# A nanobody against an F5/8 type C domain-containing protein

The starting design is a nanobody (VHH) that sets its three CDR loops and part of its framework against an F5/8 type C domain-containing protein from Sporadotrichida. All structures and binding effects here are predictions from computer-built interfaces, not measurements. Residues are numbered sequentially along each chain, without an antibody scheme.

Target: MEVKCATSFDERFDPNNVLNKDSKKFWVTTGLYPHELLIDLGGTKPINEIKFISTGARKIVIEGCKTTNASEFKKVGESKELMNKTGIQNETVRLTDAAPYCLIKFTIQEGWDDFTSVHNIDFN

Starting design: QVQLVETGGGLVQAGGSLRLSCAASGRSLGLLVMAWFRQAPGTEREFVALIDLLTRTHYADSVKGRFVISRDNDKNMAYLQMNSLKSEDTAIYYCGAIDGSYRSYLVKPSDYDYWGQGTQVTVSS

The predicted pose of the binder on its target:
């Protein structure tokens, strides 16, 4: 699995950190919403739900693409409004179309603060 | 390896339009950042436009509002629609590509790994 594209980049907060289970590593967004990650699953992977760990996020949208040419992304899930609490958001989004996918687009559509962080994204 | 071939160049009167095409072969362009550059005689190759994997676009100031970059991943094509052409737009236009990027501002020729051979655009007054 690899992050192929992200809307913001800082070497200290590499977008690929979201695929690492090390809780000390994370991605921090910059700029205007939405903030997006394009994730290559490294082949076709059956996905029923996505779990993520974040801070400052308000709404997450999940899109999936079943082809490696990135020709068509369809919305396959979204979070409810995430709680604005001190500390870590630990959330699960069940896909409305559970299926095998090649690519996932993870979008922070809205946030509570000027920036957000994403510490992990797990695909089940 | 990806091979890029530009078509659609030619002679056009000032104020006219042309559409350039960039055909990719060898692999899908769906996970590539695609860009157009141009080079007039006696100048350096200069950035025109790019489109990234998230379909975001960036344009050189000199072409903003007149040129539109797009892609069709199913046809393995990238395009540059050029409107309101000026004599200053006369150049060889090159299609460039690179594997995905975290950065959306890839405006140097050295940022790109793959290039086409170019297509001539000549704008007469």
């Amino acid at each position: 699995m690899e992050v192929k594209c992200a809307t913001s980049f800082d070497e200290r907060f590499d977008p690929n950190n979201v695929l690492n289970k090390d809780s000390k590593k994370f991605w921090v967004t910059t700029g205007l919403y939405p903030h997006e990650l394009l994730i290559d699953l490294g082949g076709t992977k059956p996905i029923n739900e996505i779990k993520f760990i974040s801070t400052g996020a308000r709404k997450i949208v999940i899109e999936g693409c079943k082809t490696t040419n990135a020709s068509e992304f369809k919305k396959v899930g979204e979070s409810k409004e995430l709680m604005n609490k001190t500390g870590i958001q630990n959330e699960t989004v069940r896909l409305t179309d559970a299926a095998p996918y090649c690519l996932i687009k993870f979008t922070i559509q809205e946030g509570w603060d000027d920036f957000t962080s994403v510490h992990n994204i797990d695909f089940n | 390896q990806v091979q890029l071939v530009e078509t659609g160049g030619g002679l056009v009167q000032a104020g006219g339009s042309l559409r350039l095409s960039c055909a990719a072969s060898g692999r899908s362009l769906g996970l590539l950042v695609m860009a157009w550059f141009r080079q007039a005689p006696g100048t350096e190759r200069e950035f025109v436009a790019l489109i990234d994997l998230l379909t975001r676009t960036h344009y050189a100031d000199s072409v903003k509002g007149r040129f539109v970059i797009s892609r069709d991943n199913d046809k393995n094509m990238a395009y540059l629609q050029m409107n309101s052409l000026k004599s200053e737009d006369t150049a060889i236009y090159y299609c460039g590509a690179i594997d995905g990027s975290y950065r959306s501002y890839l405006v140097k020729p050295s940022d790109y790994d793959y290039w086409g051979q170019g297509t001539q655009v000549t704008v007469s007054s």

CDR2 lies across target Lys4 to Thr7 and the neighboring strand bearing Glu36 and Leu38. CDR3 reaches toward target Val3, Phe9 and Pro15, while CDR1 meets Asn69 and Leu103. The binder's framework residues Asn73 and Asp74 hydrogen-bond to the target loop from Asn69 to Ser71.

## The three CDR loops

The first mutant combines L53P, S101P and Y102R. Binder Leu53 rests on target Lys4, Cys5 and Leu38, and Ser101 shares a backbone hydrogen bond with Lys4. Binder Tyr102 covers target Val3, Cys5, Phe9 and Pro15, hydrogen-bonding to Asn16 and the Val3 backbone.

Predicted binding is improved, and all three edits carry forward. Pro53 keeps only target Cys5, Pro101 lies against Lys4 and Phe9, and Arg102 merely grazes Phe9. Binder Asp99 gains a salt bridge to target Lys4, although binder Arg27 also nears that positive charge. The bridge and stiffer loops may outweigh the lost tyrosine contacts.

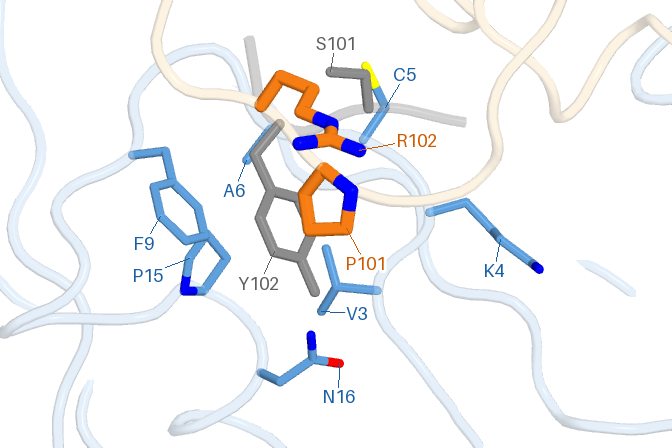
Y102R and S101P near target Val3, Lys4, Cys5 and Phe9, with old side chains gray, new ones orange and target residues blue. Throughout, dashed lines are the polar contacts of just the one model drawn; some don't hold up in repeat predictions, and the text doesn't count them.

S28G, L31I and L54H change binder residues that touch, respectively, target Asn69, Leu103, and a patch of Cys5, Ala6, Glu36 and Lys105. The mutant is predicted to bind far worse than the best design so far, with no reliable placement on the target. Polar histidine may suit leucine's patch badly, though the CDR1 edits could also contribute.

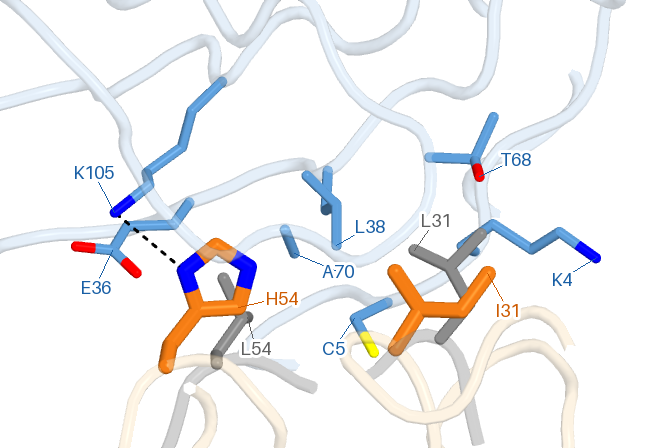
L54H and L31I near target Lys4, Cys5, Glu36 and Leu38.

V33T alters a binder residue with no lasting target contact, and R103G removes a side chain lying on target Phe9 and hydrogen-bonded to its backbone. The pair is predicted to diminish binding sharply, leaving the pose uncertain. The Phe9 contacts may matter with CDR3 in its present form.

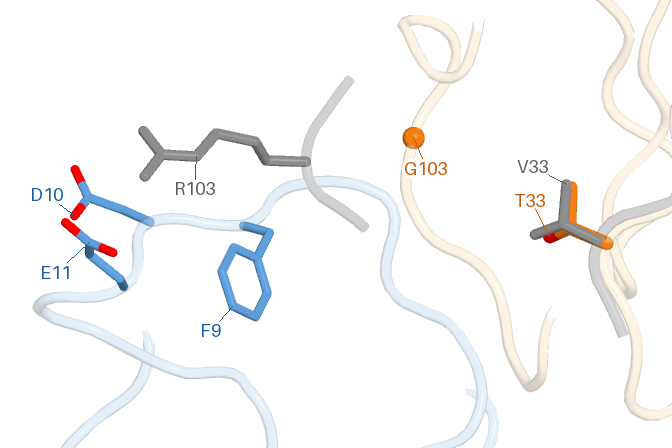
R103G and V33T, overlaid on the earlier design's pose, near target Phe9, Asp10 and Glu11.

## CDR2 beside target Cys5 and Glu36

D52N neutralizes a binder residue touching target Cys5, while T55D adds a charge at a position without consistent contact. This mutant is a better predicted binder and becomes the best design so far. Asn52 still meets Cys5, and Asp55 stays clear. Binder Arg56, however, trades a hydrogen bond to the target Thr7 backbone for a salt bridge with Glu36. Moving the loop's negative charge may help orient that arginine.

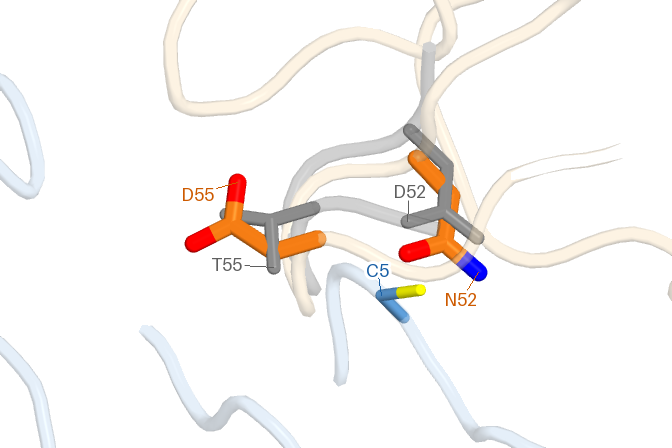
D52N and T55D near target Cys5.

The next mutant carries P53L, R56G and R103I. Binder Pro53 touches target Cys5, and Arg56 lies on Thr7, hydrogen-bonds to the Pro34 backbone and pairs with Glu36. Binder Arg103 now pairs with target Glu11. Predicted binding is greatly reduced, and no dependable pose emerges. Removing both arginines from their acidic partners is a plausible cause, as is losing the proline.

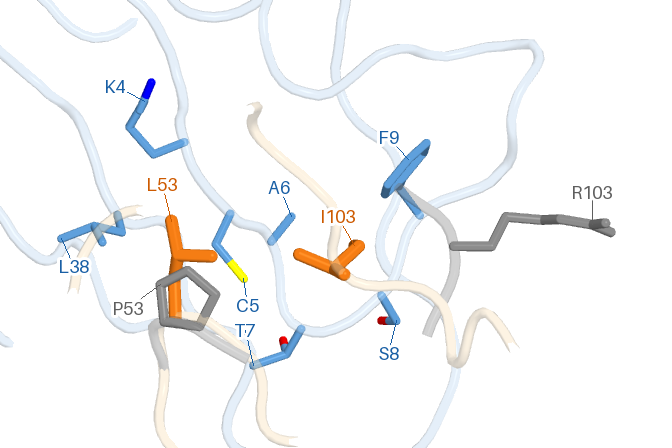
R103I and P53L, overlaid on the earlier design's pose, near target Cys5, Phe9 and Leu38.

## CDR1 and CDR3

L31Y, R103G and S104R replace the binder leucine on target Lys4 and Leu103, the arginine paired with Glu11, and a serine skimming Thr7. They are predicted to be strongly deleterious, and the nanobody finds no clear position. Tyrosine may be too bulky for the leucine's space, but its effect cannot be separated from the others.

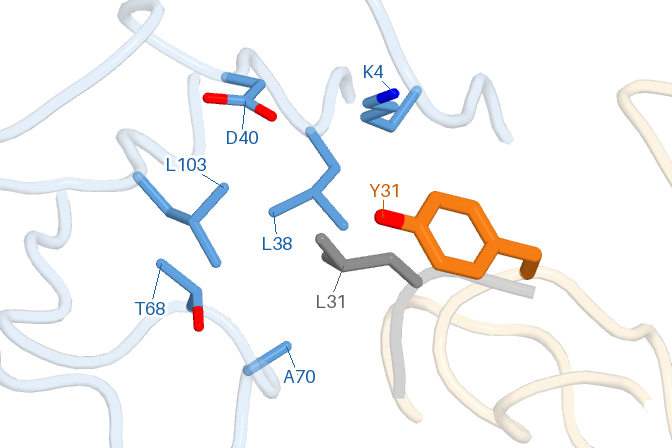
L31Y near target Lys4, Leu38 and Leu103.

S28E, L31P and R102P affect binder Ser28 on target Asn69, Leu31 on Lys4 and Leu103, and Arg102, which brushes Ala6 and Phe9. The result is a much poorer predicted binder with no trustworthy pose. Proline restricts the backbone and lacks an amide hydrogen, so the new prolines may distort their loops.

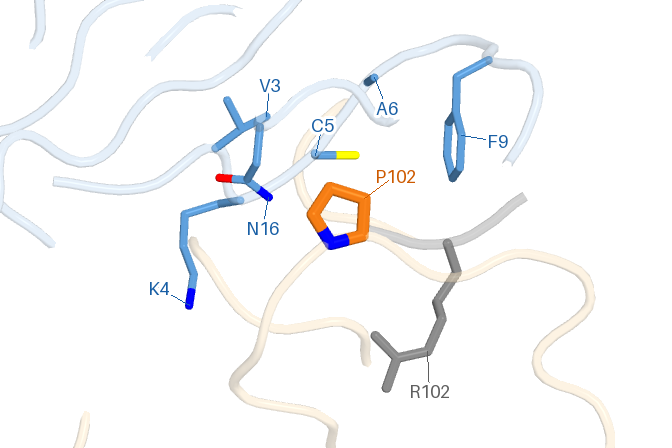
R102P near target Ala6, Phe9 and Asn16.

## CDR2 and its flanking loops

N52R and P53L enlarge adjacent binder residues that both touch target Cys5. The mutant is predicted to bind much worse and cannot be placed with confidence. The starting design accommodates Leu53, so crowding by arginine, or its repulsion from target Lys4, may be involved.

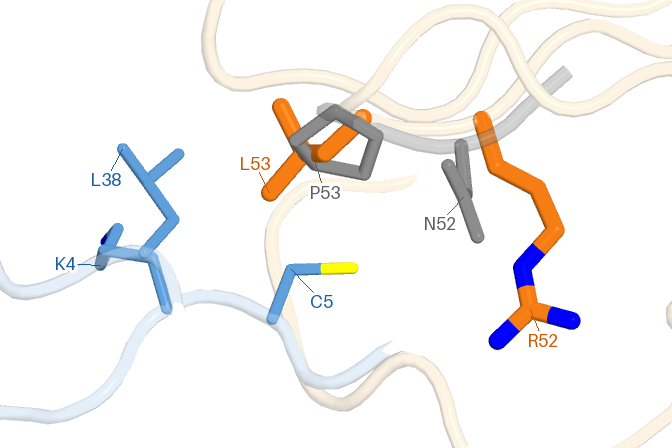
P53L and N52R near target Lys4, Cys5 and Leu38.

R56Y replaces the binder arginine engaging target Thr7, Pro34 and Glu36, and G100S alters a glycine just reaching Lys4. Predicted binding is reduced. Tyr56 keeps Thr7 but offers Glu36 only a hydrogen bond, and Ser100 grazes Glu2 and Lys4. Binder Ser104 gains a hydrogen bond to the target Phe9 backbone, while Pro101 leaves Lys4 and Arg103 loses its bridge to Glu11. The weakened charge pairing may explain the decline.

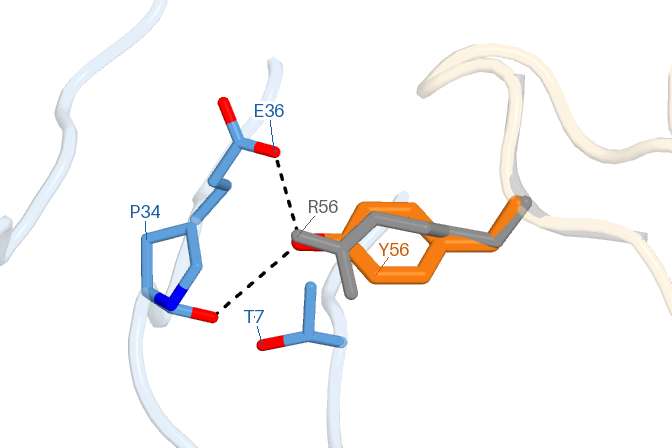
R56Y near target Thr7, Pro34 and Glu36.

L31I, P53I and S104T put β-branched residues at binder positions touching target Lys4 and Leu103, Cys5, and, faintly, Thr7. Together they are predicted to diminish binding greatly, with no settled pose. Branching close to the backbone may fit these loops poorly even where hydrophobicity is preserved.

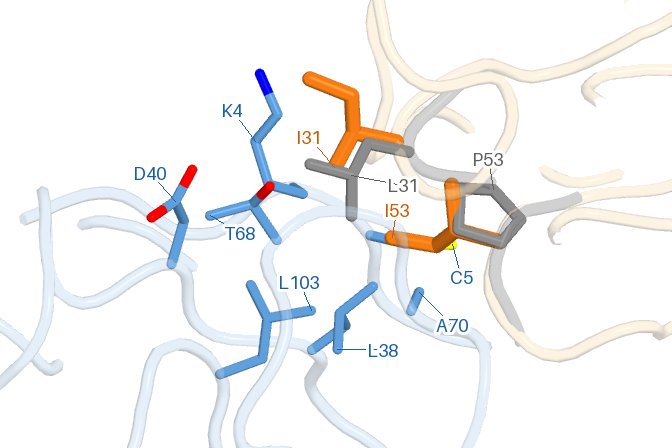
L31I and P53I, overlaid on the earlier design's pose, near target Lys4, Cys5 and Leu103.

L54A shortens the binder leucine spanning target Cys5, Ala6, Thr7, Glu36, Leu38 and Lys105, and S104F enlarges the serine skimming Thr7. This mutant is predicted to bind far worse, and its placement is uncertain. Alanine probably leaves the patch unfilled, though phenylalanine could add a clash.

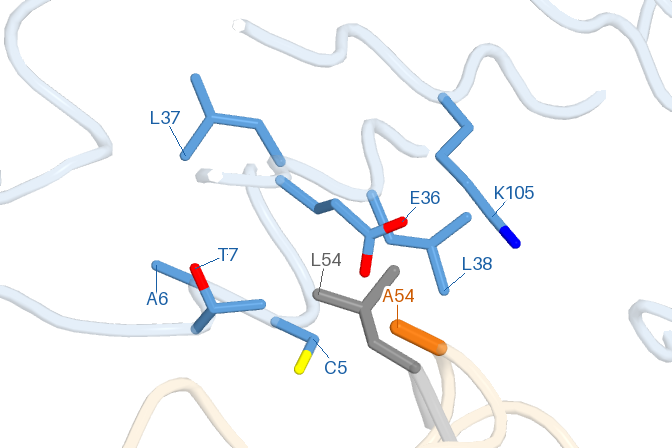
L54A near target Cys5, Glu36, Leu38 and Lys105.

In the next mutant, L31S, R56S and S104Q change the binder's contacts with target Lys4 and Leu103, with Thr7, Pro34 and Glu36, and lightly with Thr7 again. Predicted binding is sharply reduced, without a credible pose. Small, neutral serines seem unable to replace either leucine's nonpolar surface or arginine's charge.

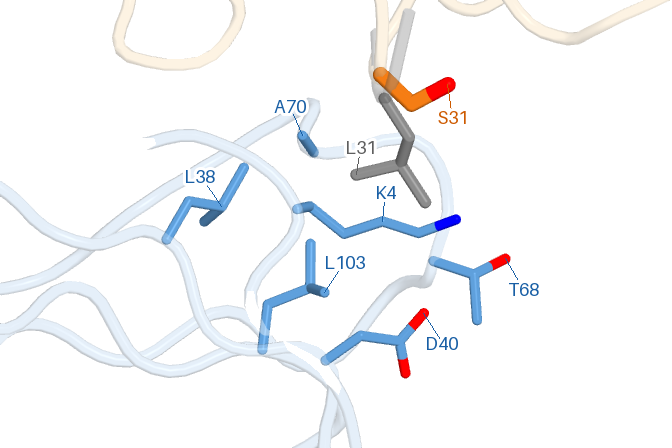
L31S near target Lys4, Leu38 and Leu103.

## The surface from target Glu2 to Pro15

V33T, P101V and R103G come together next. Binder Val33 makes no regular contact, Pro101 sits on target Val3 and Lys4, and Arg103 pairs with Glu11.

The combination is predicted to boost binding, and all three edits are kept. Thr33 remains off the target, and Gly103 only brushes Phe9 and Glu11. Val101 settles against target Val3, Cys5, Phe9 and Pro15, the hydrophobic patch originally covered by binder Tyr102. That packing probably compensates for the missing arginine. V33T and R103G fared badly as a pair, which points toward valine, but CDR2 has also changed since then, so its role is not isolated.

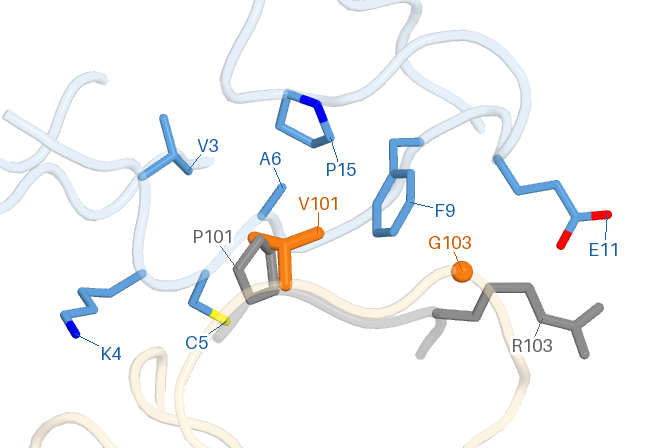
P101V and R103G near target Val3, Cys5, Phe9, Glu11 and Pro15.

S28Y and L54H replace the binder serine on target Asn69 and the leucine covering Cys5 to Thr7, Glu36 to Leu38, and Lys105. The pair is predicted to be highly deleterious, and the pose is unresolved. As before, a polar ring may be a poor substitute for Leu54, but Ser28 changes alongside it both times.

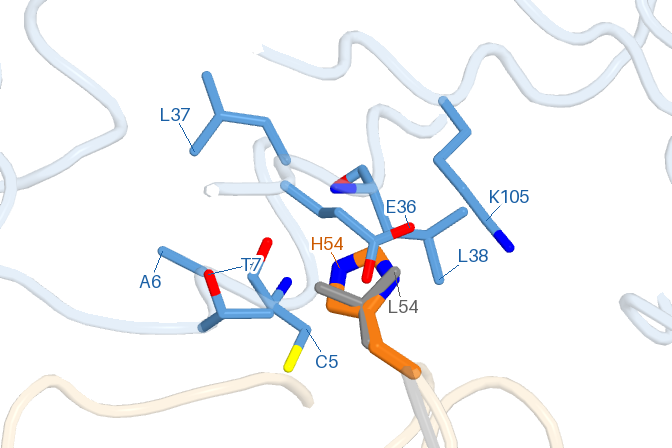
L54H, overlaid on the earlier design's pose, near target Cys5, Glu36, Leu38 and Lys105.

P53W, R102F and G103N alter the binder proline on target Cys5 and two residues at the fringe of Phe9. The mutant is a far poorer predicted binder. Trp53 spreads over target Cys5 to Thr7, Glu36 and Leu38, while Phe102 and Asn103 make only glancing contacts around Ser8. Binder Leu31 loses target Lys4 and Leu103, and Asn52 loses Cys5. Tryptophan may gain its broad contact by displacing its neighbors.

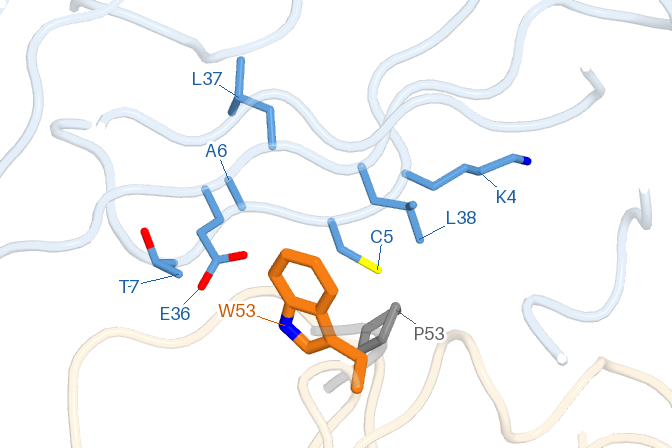
P53W near target Cys5, Thr7, Glu36 and Leu38.

D99E lengthens the binder aspartate that pairs with target Lys4 and lies near the like-charged Glu2. It comes with G100N, at a glycine grazing both. The mutant is predicted to bind worse. Glu99 hardly reaches target Lys4, and Asn100 only skims Glu2. Binder Leu31 loses Lys4, and Val101 loses Val3 and Pro15. The larger residues may shift CDR3, breaking the salt bridge despite the conserved charge.

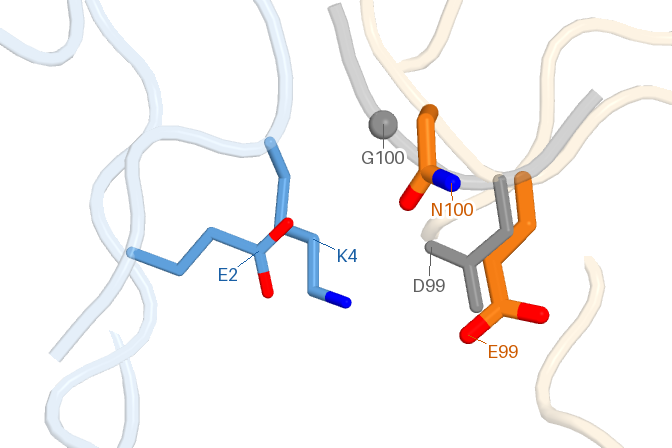
G100N and D99E near target Glu2 and Lys4.

## The CDR2 turn

P53Y and L54Y place aromatic rings where binder proline touches target Cys5 and leucine spans the patch from Cys5 across to Leu38 and Lys105. Predicted binding is greatly reduced, with no convincing pose. Adjacent tyrosines probably exceed the available room.

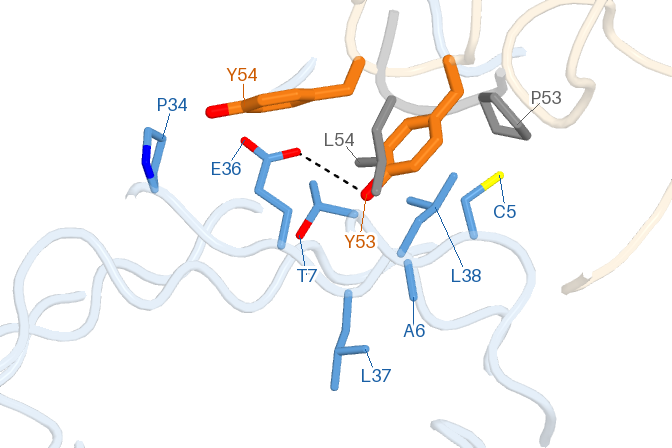
L54Y and P53Y near target Cys5, Thr7, Glu36 and Leu38.

N52D, G103R and L106P change binder Asn52 on target Cys5, Gly103 at the edge of Phe9 and Glu11, and Leu106, which has no persistent contact. This mutant is a poorer predicted binder. Asp52 keeps Cys5, Pro106 stays away, and Arg103 grazes Phe9 without regaining its Glu11 bridge. Binder Arg56 moves its backbone hydrogen bonding from target Pro34 to Ala6 and Thr7, while Leu54 loses Thr7 and Leu31 loses Lys4. Restoring the charge at position 52 may redirect Arg56, although the CDR3 edits could share responsibility.

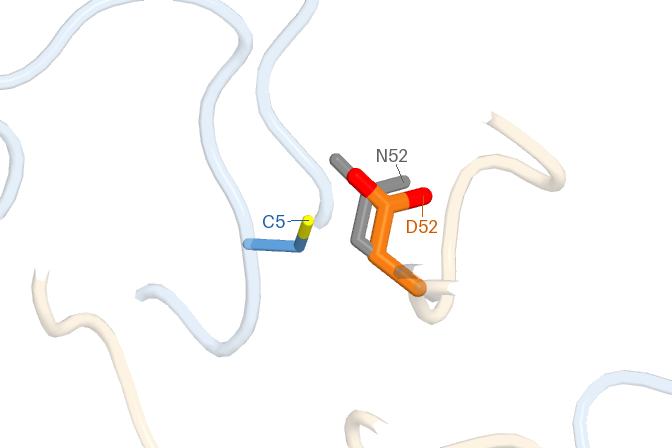
N52D near target Cys5.

## What the target wants from a binder

The best design overall carries V33T, D52N, L53P, T55D, S101V, Y102R and R103G. It is predicted to bind far better than the start, with a confidently modelled interface.

Final design: QVQLVETGGGLVQAGGSLRLSCAASGRSLGLLTMAWFRQAPGTEREFVALINPLDRTHYADSVKGRFVISRDNDKNMAYLQMNSLKSEDTAIYYCGAIDGVRGSYLVKPSDYDYWGQGTQVTVSS

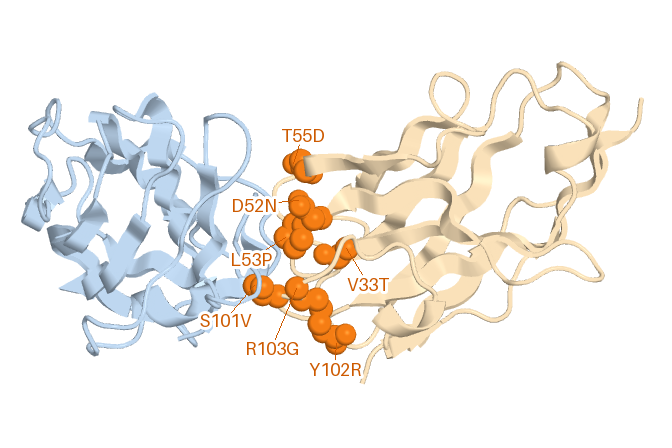
The whole final complex, with the target pale blue, the binder pale orange and side chains that differ from the start as orange spheres.

The predictions favor medium-sized aliphatic side chains at the binder's main contacts: Leu54 between target Cys5 and Leu38, Val101 on Val3, Cys5, Phe9 and Pro15, and Leu31 against Lys4 and Leu103. Beside target Cys5, they favor neutral Asn52 and compact Pro53. Around this core, binder Arg56 supplies a positive charge for target Glu36, and Asp99 a short acidic partner for Lys4. Binder Ser28, Asn73 and Asp74 hold the target's Asn69 loop with small polar side chains, although the two framework residues remain untested. Binder Arg103 appears dispensable in the design carrying Val101.

The predictions disfavor bulky residues at binder positions 52 to 54, replacing Leu31 or Leu54, removing Arg56's charge, and enlarging Asp99 and Gly100. Because every mutant combines edits, these preferences are inferences about individual positions.